The target is a protein-disulfide reductase from Paramecium.

Target sequence: MDNNFFGDTFVNKNGPCKIKLSDMKVIVLYFCASWCPPCVNFTPTLVEFYNDVNLETKQLEIIWVSQEESESQFKKYLEEMPWPAIPHNDKRIQQLVDKYEIKGIPTVTVLRKNGDVAKKNGKQDILKEGEGAYNLWEQLVNSE

Starting nanobody, numbered sequentially along the chain: EVQLVESGGGLVQAGGSLRLSCVASGITISDYAMAWYRQPPGNERDWVATIAIRYTLYADSVKGRFTVSRDNAKNTLYLQMNSLEPEDTATYYCWDFEDEIWGQGTLVTVSS

Modelled complex:
């Protein structure tokens, strides 16, 4: 996936950052907000999964597509995340919600290299299979 | 100063209905996510429902029975509770995610 597929403006808990998607085997969009307790309960599990999958070689990238309703909520919750986010109030947030037809949160959308959906919501894969969810997703994104 | 005042609690028979209100001052509730939580006797606070700009979310234990809503003209958050069960007995609180404040709570007792 081209590094600029989602644009070029991103932040992480350390400030503005660049993302490198072209070397990633699996790309995931994470739709969540801190006002959603199921999200708050799930995010630590996703952090553990992300760190475990990337332990030896970084192969999975997650981009947070925030549903926060203020800059202060966004900045606070970003501290809990090891992955980049689209900045708060960026028009790409609503564009991605519309494009991928997001109806609820938390949603873990797994993408093919061309930006098509490989798995609409991978949350249950992680809960059922742990790290094995990554292997399932890698097979899905490589199948055409 | 932001304040949240819950009301509408009371004693109700199992199977009955009750509507809780949370009147807010010092904040415009339509601009931010708001929630209902409940604290059963001797237990921790549990999430019940959230109303946000694009989403309404419910805990599994209340889904289909409870409805959260808001009246922007009255700056009031509501929780409509139907098909009440004894397990719904708790002090109910509204929560403001932006200012991170609680109301004082309103007690709901559901008798069998």
């Amino acid at each position: 996936m081209d590094n600029n597929f989602f644009g070029d403006t991103f932040v992480n808990k350390n400030g503005p950052c660049k993302i490198k998607l072209s070397d990633m085997k699996v790309i995931v969009l994470y739709f969540c907000a801190s006002w959603c307790p199921p999200c708050v309960n799930f995010t630590p599990t996703l952090v553990e999964f992300y760190n475990d999958v990337n332990l030896e070689t970084k192969q999975l990238e997650i981009i947070w597509v925030s549903q926060e309703e203020s800059e202060s909520q966004f900045k606070k919750y970003l501290e809990e995340m090891p992955w980049p986010a689209i900045p708060h109030n960026d028009k790409r947030i609503q564009q991605l919600v519309d494009k991928y037809e997001i109806k609820g949160i938390p949603t873990v959308t797994v993408l093919r290299k061309n930006g098509d959906v490989a798995k609409k919501n991978g949350k249950q894969d992680i809960l059922k299979e742990g790290e094995g969810a990554y292997n399932l997703w890698e097979q899905l994104v490589n199948s055409e | 100063e932001v304040q949240l005042v819950e009301s509408g609690g009371g004693l109700v028979q199992a199977g009955g209905s009750l509507r809780l209100s949370c009147v807010a001052s010092g904040i415009t509730i339509s601009d931010y996510a708001m929630a209902w939580y409940r604290q059963p006797p001797g237990n921790e606070r549990d999430w019940v429902a959230t109303i946000a700009i694009r989403y309404t979310l419910y805990a599994d234990s209340v889904k289909g029975r409870f409805t959260v809503s808001r009246d922007n003209a009255k700056n009031t958050l509501y929780l409509q509770m139907n098909s009440l069960e004894p397990e719904d007995t708790a002090t109910y609180y509204c929560w403001d995610f932006e200012d991170e404040i609680w109301g004082q709570g309103t007690l709901v007792t559901v008798s069998s």

All structures and changes in binding described here are computed predictions, not measurements.

## Variant 1: E98->D

Carrying E98->D in CDR3, the binder is predicted to be impaired in binding relative to the starting design. Aspartate keeps the negative charge on a shorter side chain. Neither design can be placed reliably on the target, so there are no contacts to explain the difference. The starting design remains the incumbent, the best design so far.

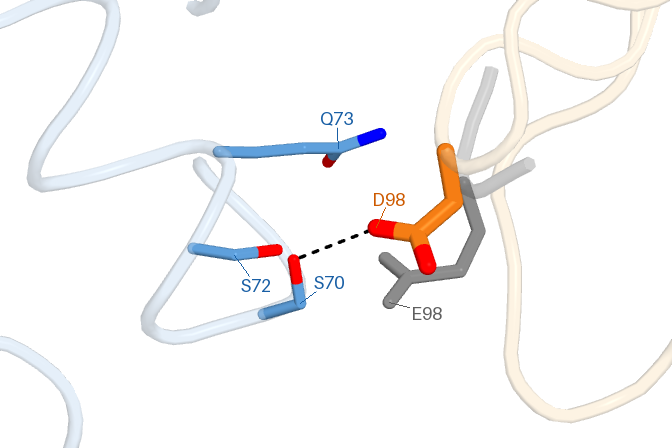
Binder mutation E98->D with target S70, S72 and Q73; close-ups show the old side chain in gray, the new one in orange and target residues in blue. These views use one predicted model apiece and draw its polar contacts as dashes; only those that persist from model to model count as bonds in the text.

## Variant 2: F97->R

If the binder is given F97->R in CDR3, it will likely bind the target worse. An aromatic ring gives way to a long, positively charged side chain. The binding mode is still unresolved, leaving the cause unknown, and F97 is retained.

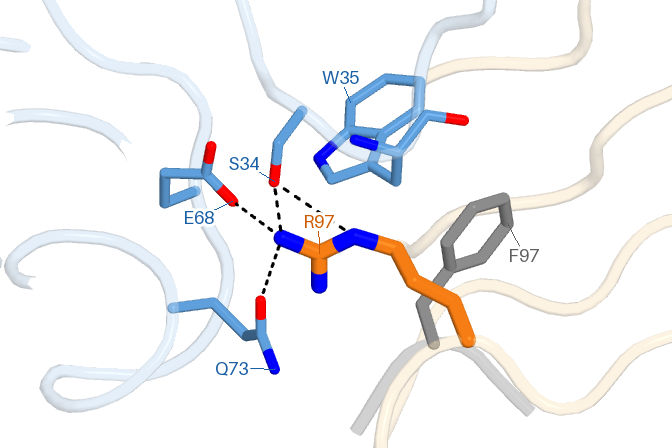
Binder mutation F97->R with target S34, W35, E68 and Q73.

## Variant 3: Y32->F and I53->S

In the variant with Y32->F in CDR1 and I53->S in CDR2, predicted recognition of the target is better. A defined binding mode now emerges. Binder S53 hydrogen-bonds to target E69 through both backbone and side chain, while binder F32 only grazes target E69 and S70.

A serine hydroxyl can donate a hydrogen bond to a carboxylate, which isoleucine's side chain cannot. That is a plausible source of the gain, although the two mutations are not separated here. Both enter the incumbent.

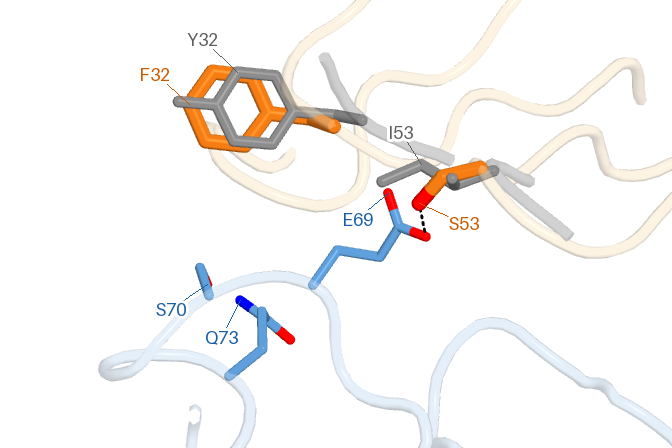
Binder mutations Y32->F and I53->S with target E69, S70 and Q73.

## Variant 4: E100->R

Carrying E100->R in CDR3, the binder is essentially unchanged in predicted binding. Binder E100 forms a salt bridge with target K76, and arginine replaces it with a close approach of like charges. Such a reversal would normally carry a cost, so the ion pair probably contributes little. The incumbent keeps E100.

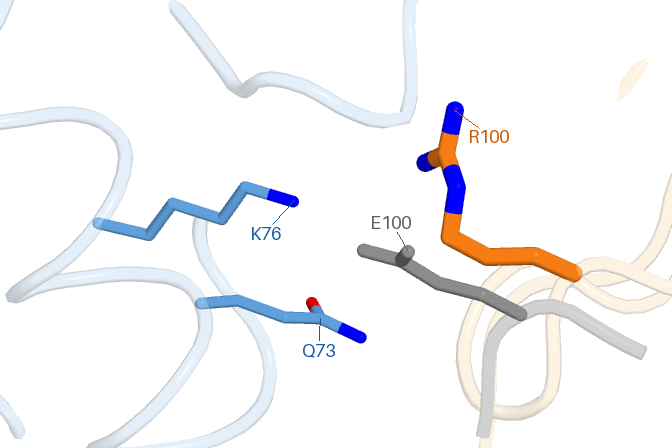
Binder mutation E100->R with target Q73 and K76.

## Variant 5: Y55->F

If the binder is given Y55->F in CDR2, it will likely bind the target far better. Binder Y55 rests against target W35, Q67, G104 and I105 and hydrogen-bonds to Q67. Phenylalanine gives up that bond, but keeps the packing and extends it to target I102 and K103. The neighbouring binder R54 also comes to lie against target Q94.

The site appears to favor a nonpolar ring, which may settle more closely against the target's I102–I105 loop without a hydroxyl to accommodate. F55 is carried forward.

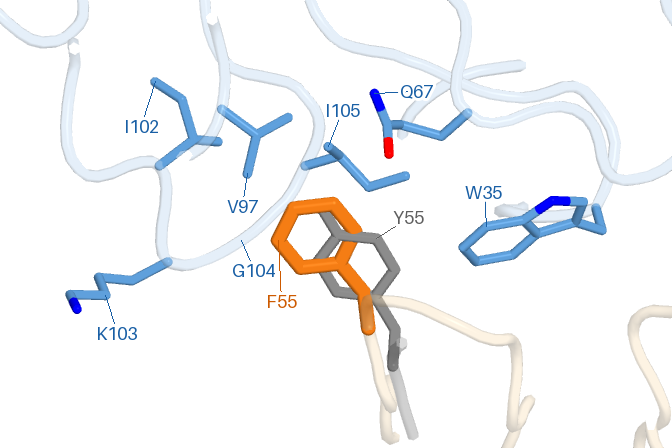
Binder mutation Y55->F with target W35, Q67, V97, I102, K103, G104 and I105.

## Variant 6: F32->P and L57->F

In the variant with F32->P in CDR1 and L57->F in CDR2, predicted recognition is far poorer. In the incumbent, F32 is marginal to the interface and L57 sits against target W35 and C36. The variant has no dependable binding mode. Proline could distort CDR1, or the larger ring could crowd the target near W35, but the pair does not reveal which matters. Neither mutation is kept.

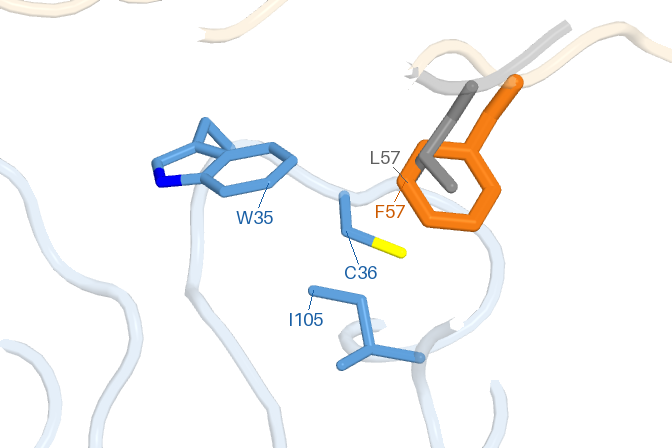
Binder mutation L57->F with target W35, C36 and I105.

## Variant 7: F32->K and R54->K

Carrying F32->K in CDR1 and R54->K in CDR2, the binder is predicted to be severely impaired in binding. Binder R54 hydrogen-bonds to target Q67 and Q94 and lies along Q94 and V97, whereas lysine retains only the interactions with Q94. Binder K32 merely brushes target E69, and binder E98 loses its hydrogen bonds to target S70 and S72.

Arginine's broad guanidinium group can bridge polar partners in a way that lysine's amine may not. This could account for the loss, though K32 may also contribute. The incumbent stands.

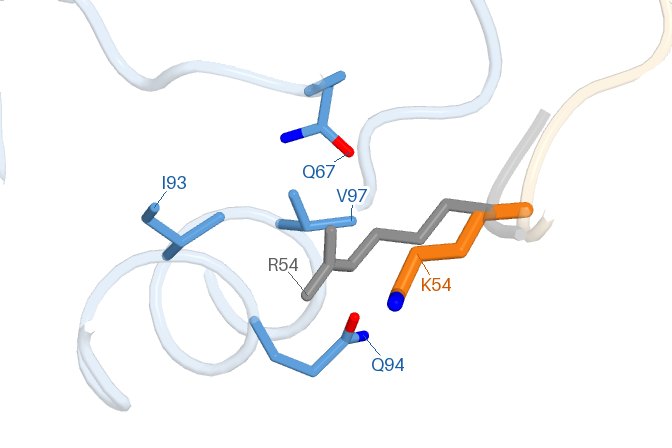
Binder mutation R54->K with target Q67, I93, Q94 and V97.

## Variant 8: F55->L and F97->M

If the binder is given F55->L in CDR2 and F97->M in CDR3, it will likely bind much worse. The mutations remove the ring that meets the target's I102–I105 loop and another that rests on target W35, and the binder can no longer be positioned with confidence. Both replacements are hydrophobic, suggesting that shape matters at one or both sites. The pair is discarded.

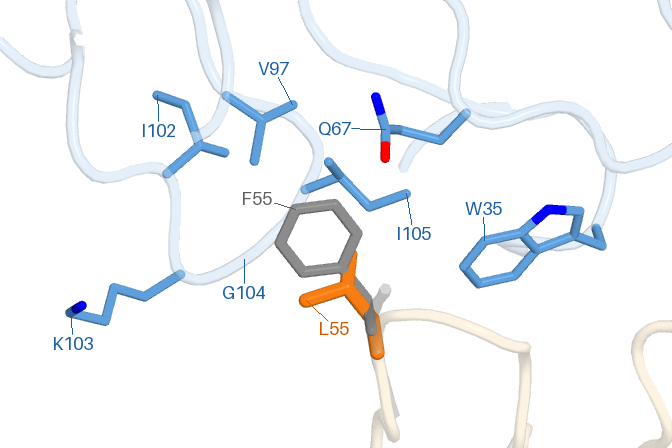
Binder mutation F55->L with target W35, Q67, V97, I102, K103, G104 and I105.

## Variant 9: S53->V

In the S53->V variant, predicted recognition is far poorer. This CDR2 residue keeps its backbone hydrogen bond to target E69, but its side chain now offers only nonpolar contact. Binder A33 gains a backbone hydrogen bond to E69, while binder R54 loses contact with target V97.

As a single mutation, this points to the value of the serine hydroxyl: methyl groups are likely poor partners for a carboxylate, and the added backbone bond does not compensate. S53 stays.

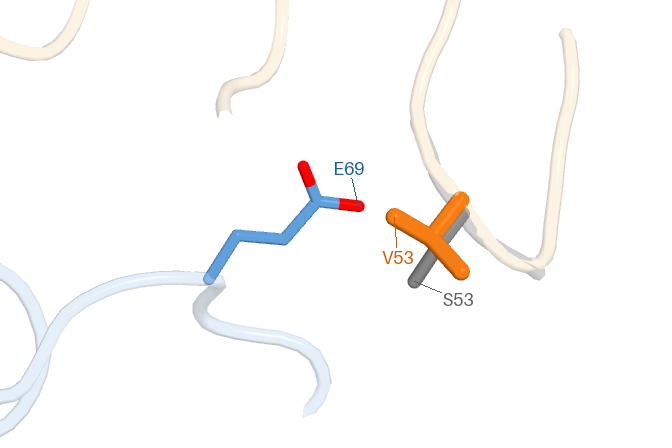
Binder mutation S53->V with target E69.

## Variant 10: F97->L and E100->S

Carrying F97->L and E100->S in CDR3, the binder is predicted to be impaired in binding. Leucine still meets target W35, but serine forfeits the salt bridge to target K76 and finds no lasting partner. Binder T50 loses its hydrogen bond to the W35 backbone, and binder R54 no longer lies against target Q94 and V97.

Since variant 4 tolerates loss of the salt bridge, that alone is an unlikely explanation. Neither mutation can be singled out, and neither is adopted.

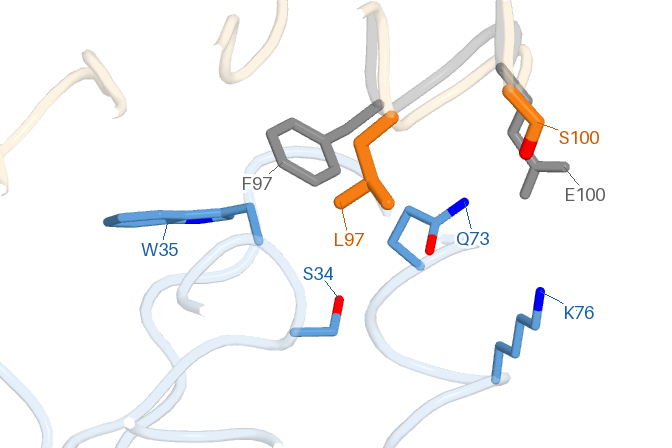
Binder mutations F97->L and E100->S with target S34, W35, Q73 and K76.

## Variant 11: F97->T

If the binder is given F97->T in CDR3, it will likely bind the target better. Threonine maintains contact with target W35 using a much smaller side chain. Elsewhere, binder T50 loses its hydrogen bond to the W35 backbone, binder F55 parts from W35, and binder R54 from target V97.

These losses do not explain an improvement. A compact residue may simply fit better beside W35, consistent with the longer arginine, methionine and leucine appearing only in poorer variants. T97 joins the incumbent.

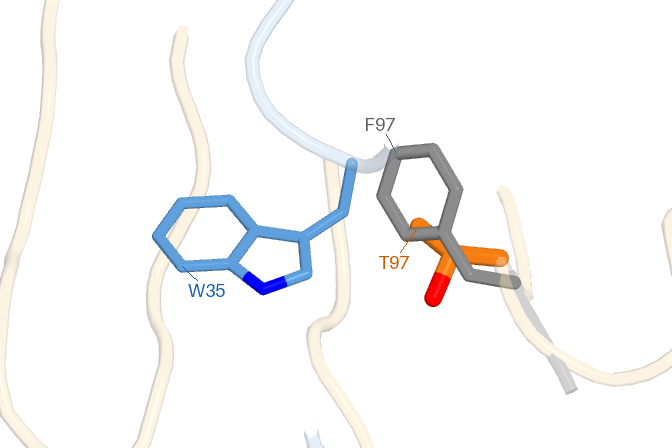
Binder mutation F97->T with target W35.

## Variant 12: L57->V

In the L57->V variant, predicted recognition is better. At this CDR2 position leucine touches target W35, C36 and I105, whereas valine reaches only W35 and C36. Binder A52 gains contact with target E69, while binder R54 loses its packing against target Q94 and binder E100 its salt bridge to target K76.

The shorter side chain may let CDR2 seat more comfortably, a reading compatible with the poor showing of the variant containing F57. V57 is carried forward.

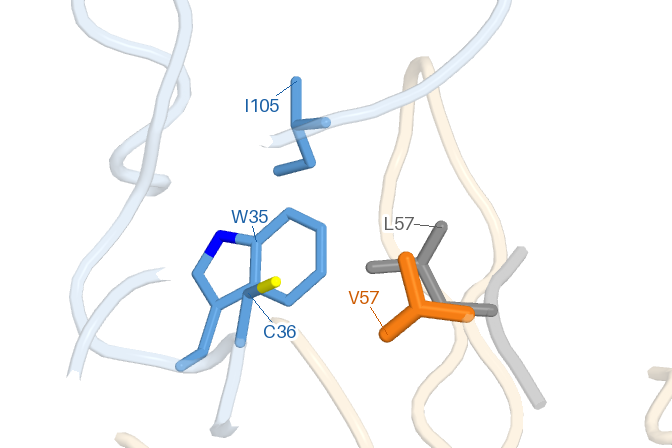
Binder mutation L57->V with target W35, C36 and I105.

## Variant 13: E98->Q

Carrying E98->Q in CDR3, the binder is about unchanged in predicted binding. Glutamate hydrogen-bonds to target S70 and S72. Glutamine keeps the bond to S70, drops that to S72 and leans against target Q73. The negative charge thus seems dispensable. Reach may matter more, given the result with the shorter aspartate, although that comparison lacks a reliable structure. E98 is retained.

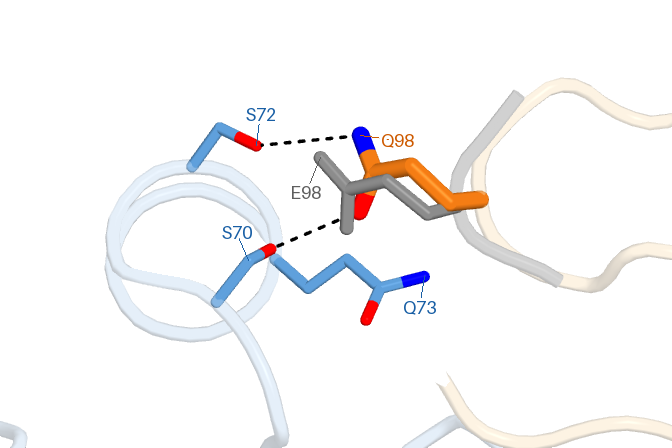
Binder mutation E98->Q with target S70, S72 and Q73.

## Variant 14: T56->I

If the binder is given T56->I in CDR2, it will likely bind about as well as the incumbent. Although flanked by the interface residues F55 and V57, neither threonine nor isoleucine engages the target persistently. The added hydrophobic surface presumably has nothing to meet, and T56 stays.

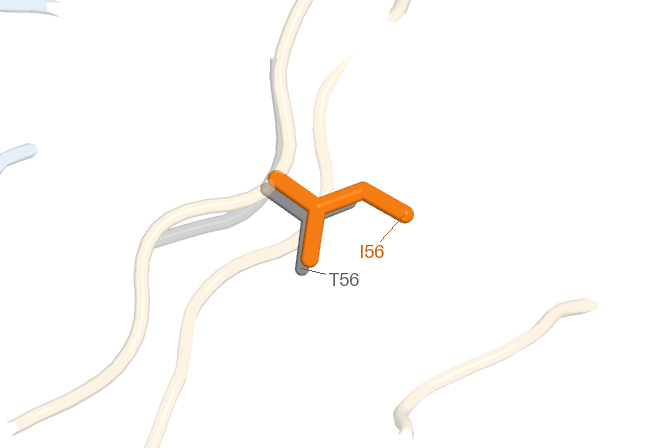
Binder mutation T56->I, with no target residue near enough to be drawn.

## Variant 15: A52->L and F55->E

In the variant with A52->L and F55->E in CDR2, predicted recognition is far poorer. In the incumbent, A52 nestles against target W35 and E69, and F55 contacts target Q67, V97 and I102–I105. The variant yields no trustworthy arrangement on the target. Leucine may be too large for the alanine's space, and glutamate brings a charge to a site that suits a nonpolar ring. Either could be responsible, and both are set aside.

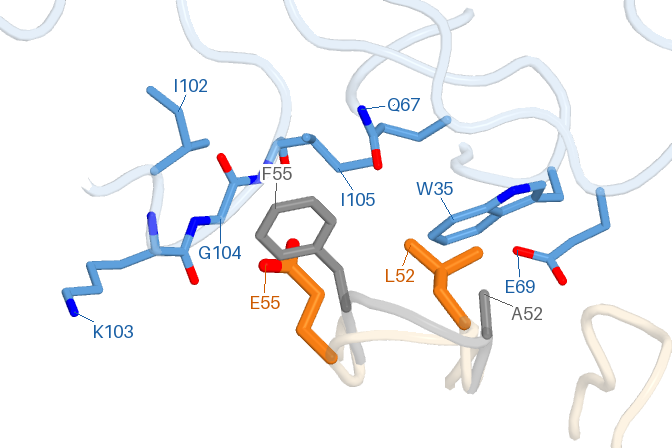
Binder mutations A52->L and F55->E, laid onto the earlier design's pose, with target W35, Q67, E69, I102, K103, G104 and I105.

## Variant 16: S53->G

Carrying S53->G in CDR2, the binder is predicted to be severely impaired in binding. Glycine removes the hydroxyl that bonds to target E69, and the binding mode becomes uncertain. Extra backbone flexibility may contribute, but the large losses with both glycine and valine suggest that the hydrogen bond matters more than small size. The incumbent keeps S53.

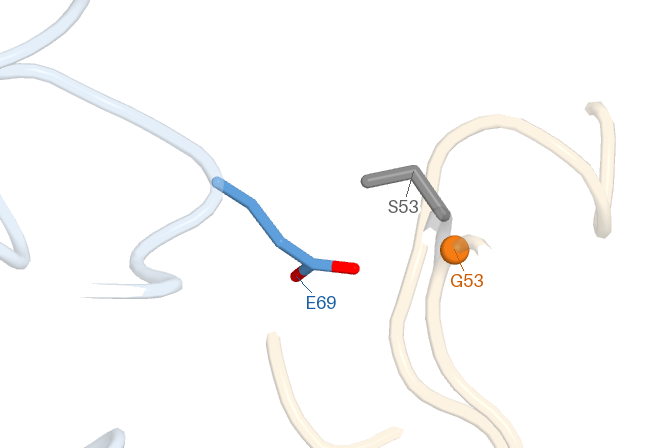
Binder mutation S53->G with target E69.

## Variant 17: F32->H and E100->R

If the binder is given F32->H in CDR1 and E100->R in CDR3, it will likely bind the target better. Histidine, like phenylalanine, only skims target E69. Binder E100 has faint contact with target K76, and arginine has no consistent partner. Binder E98, however, gains a hydrogen bond and packing with target Q73.

The benefit may therefore be indirect. E100->R alone is neutral in variant 4, but the background differs, so the gain cannot be assigned to H32. Both mutations are kept.

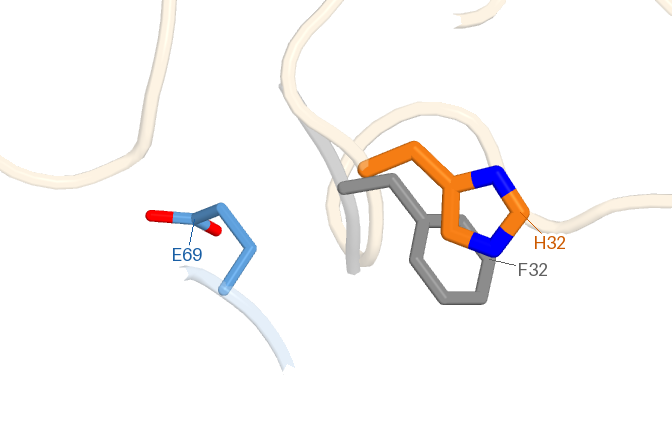
Binder mutation F32->H with target E69.

## Final design

Variant 17 is the best overall, with a confidently modelled interface and far better predicted binding than the start. It carries Y32->H, I53->S, Y55->F, L57->V, F97->T and E100->R.

Final sequence: EVQLVESGGGLVQAGGSLRLSCVASGITISDHAMAWYRQPPGNERDWVATIASRFTVYADSVKGRFTVSRDNAKNTLYLQMNSLEPEDTATYYCWDTEDRIWGQGTLVTVSS

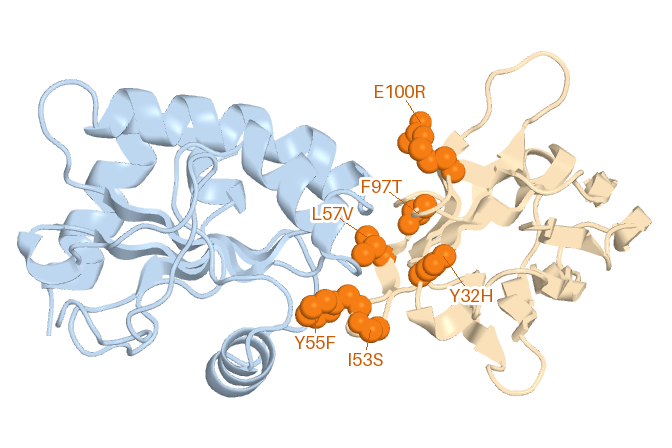
The final complex, with the target in pale blue, the binder in pale orange and side chains that differ from the start as orange spheres.

The predictions favor an interface led by CDR2. Its best-supported features are a serine hydroxyl at binder position 53 for target E69, and phenylalanine at 55 against target Q67, V97 and I102–I105. Arginine at 54, bonding to target Q67 and Q94, also appears preferable, though it is tested only in a pair.

Around target W35, the models favor compact side chains: binder V57 and T97 each improve on a larger residue, joining A33, T50 and A52. Framework W47 rests against target P37 and P38. Binder position 98 suits glutamate or glutamine directed toward target S70, S72 and Q73, while positions 32, 56 and 100 make little direct contact.

The predictions argue against removing the hydroxyl at 53, adding one to the ring at 55, or keeping bulky residues at 57 and 97. On weaker evidence from paired mutations, they also disfavor nonaromatic residues at 55, a larger residue at 52, and proline or lysine at 32.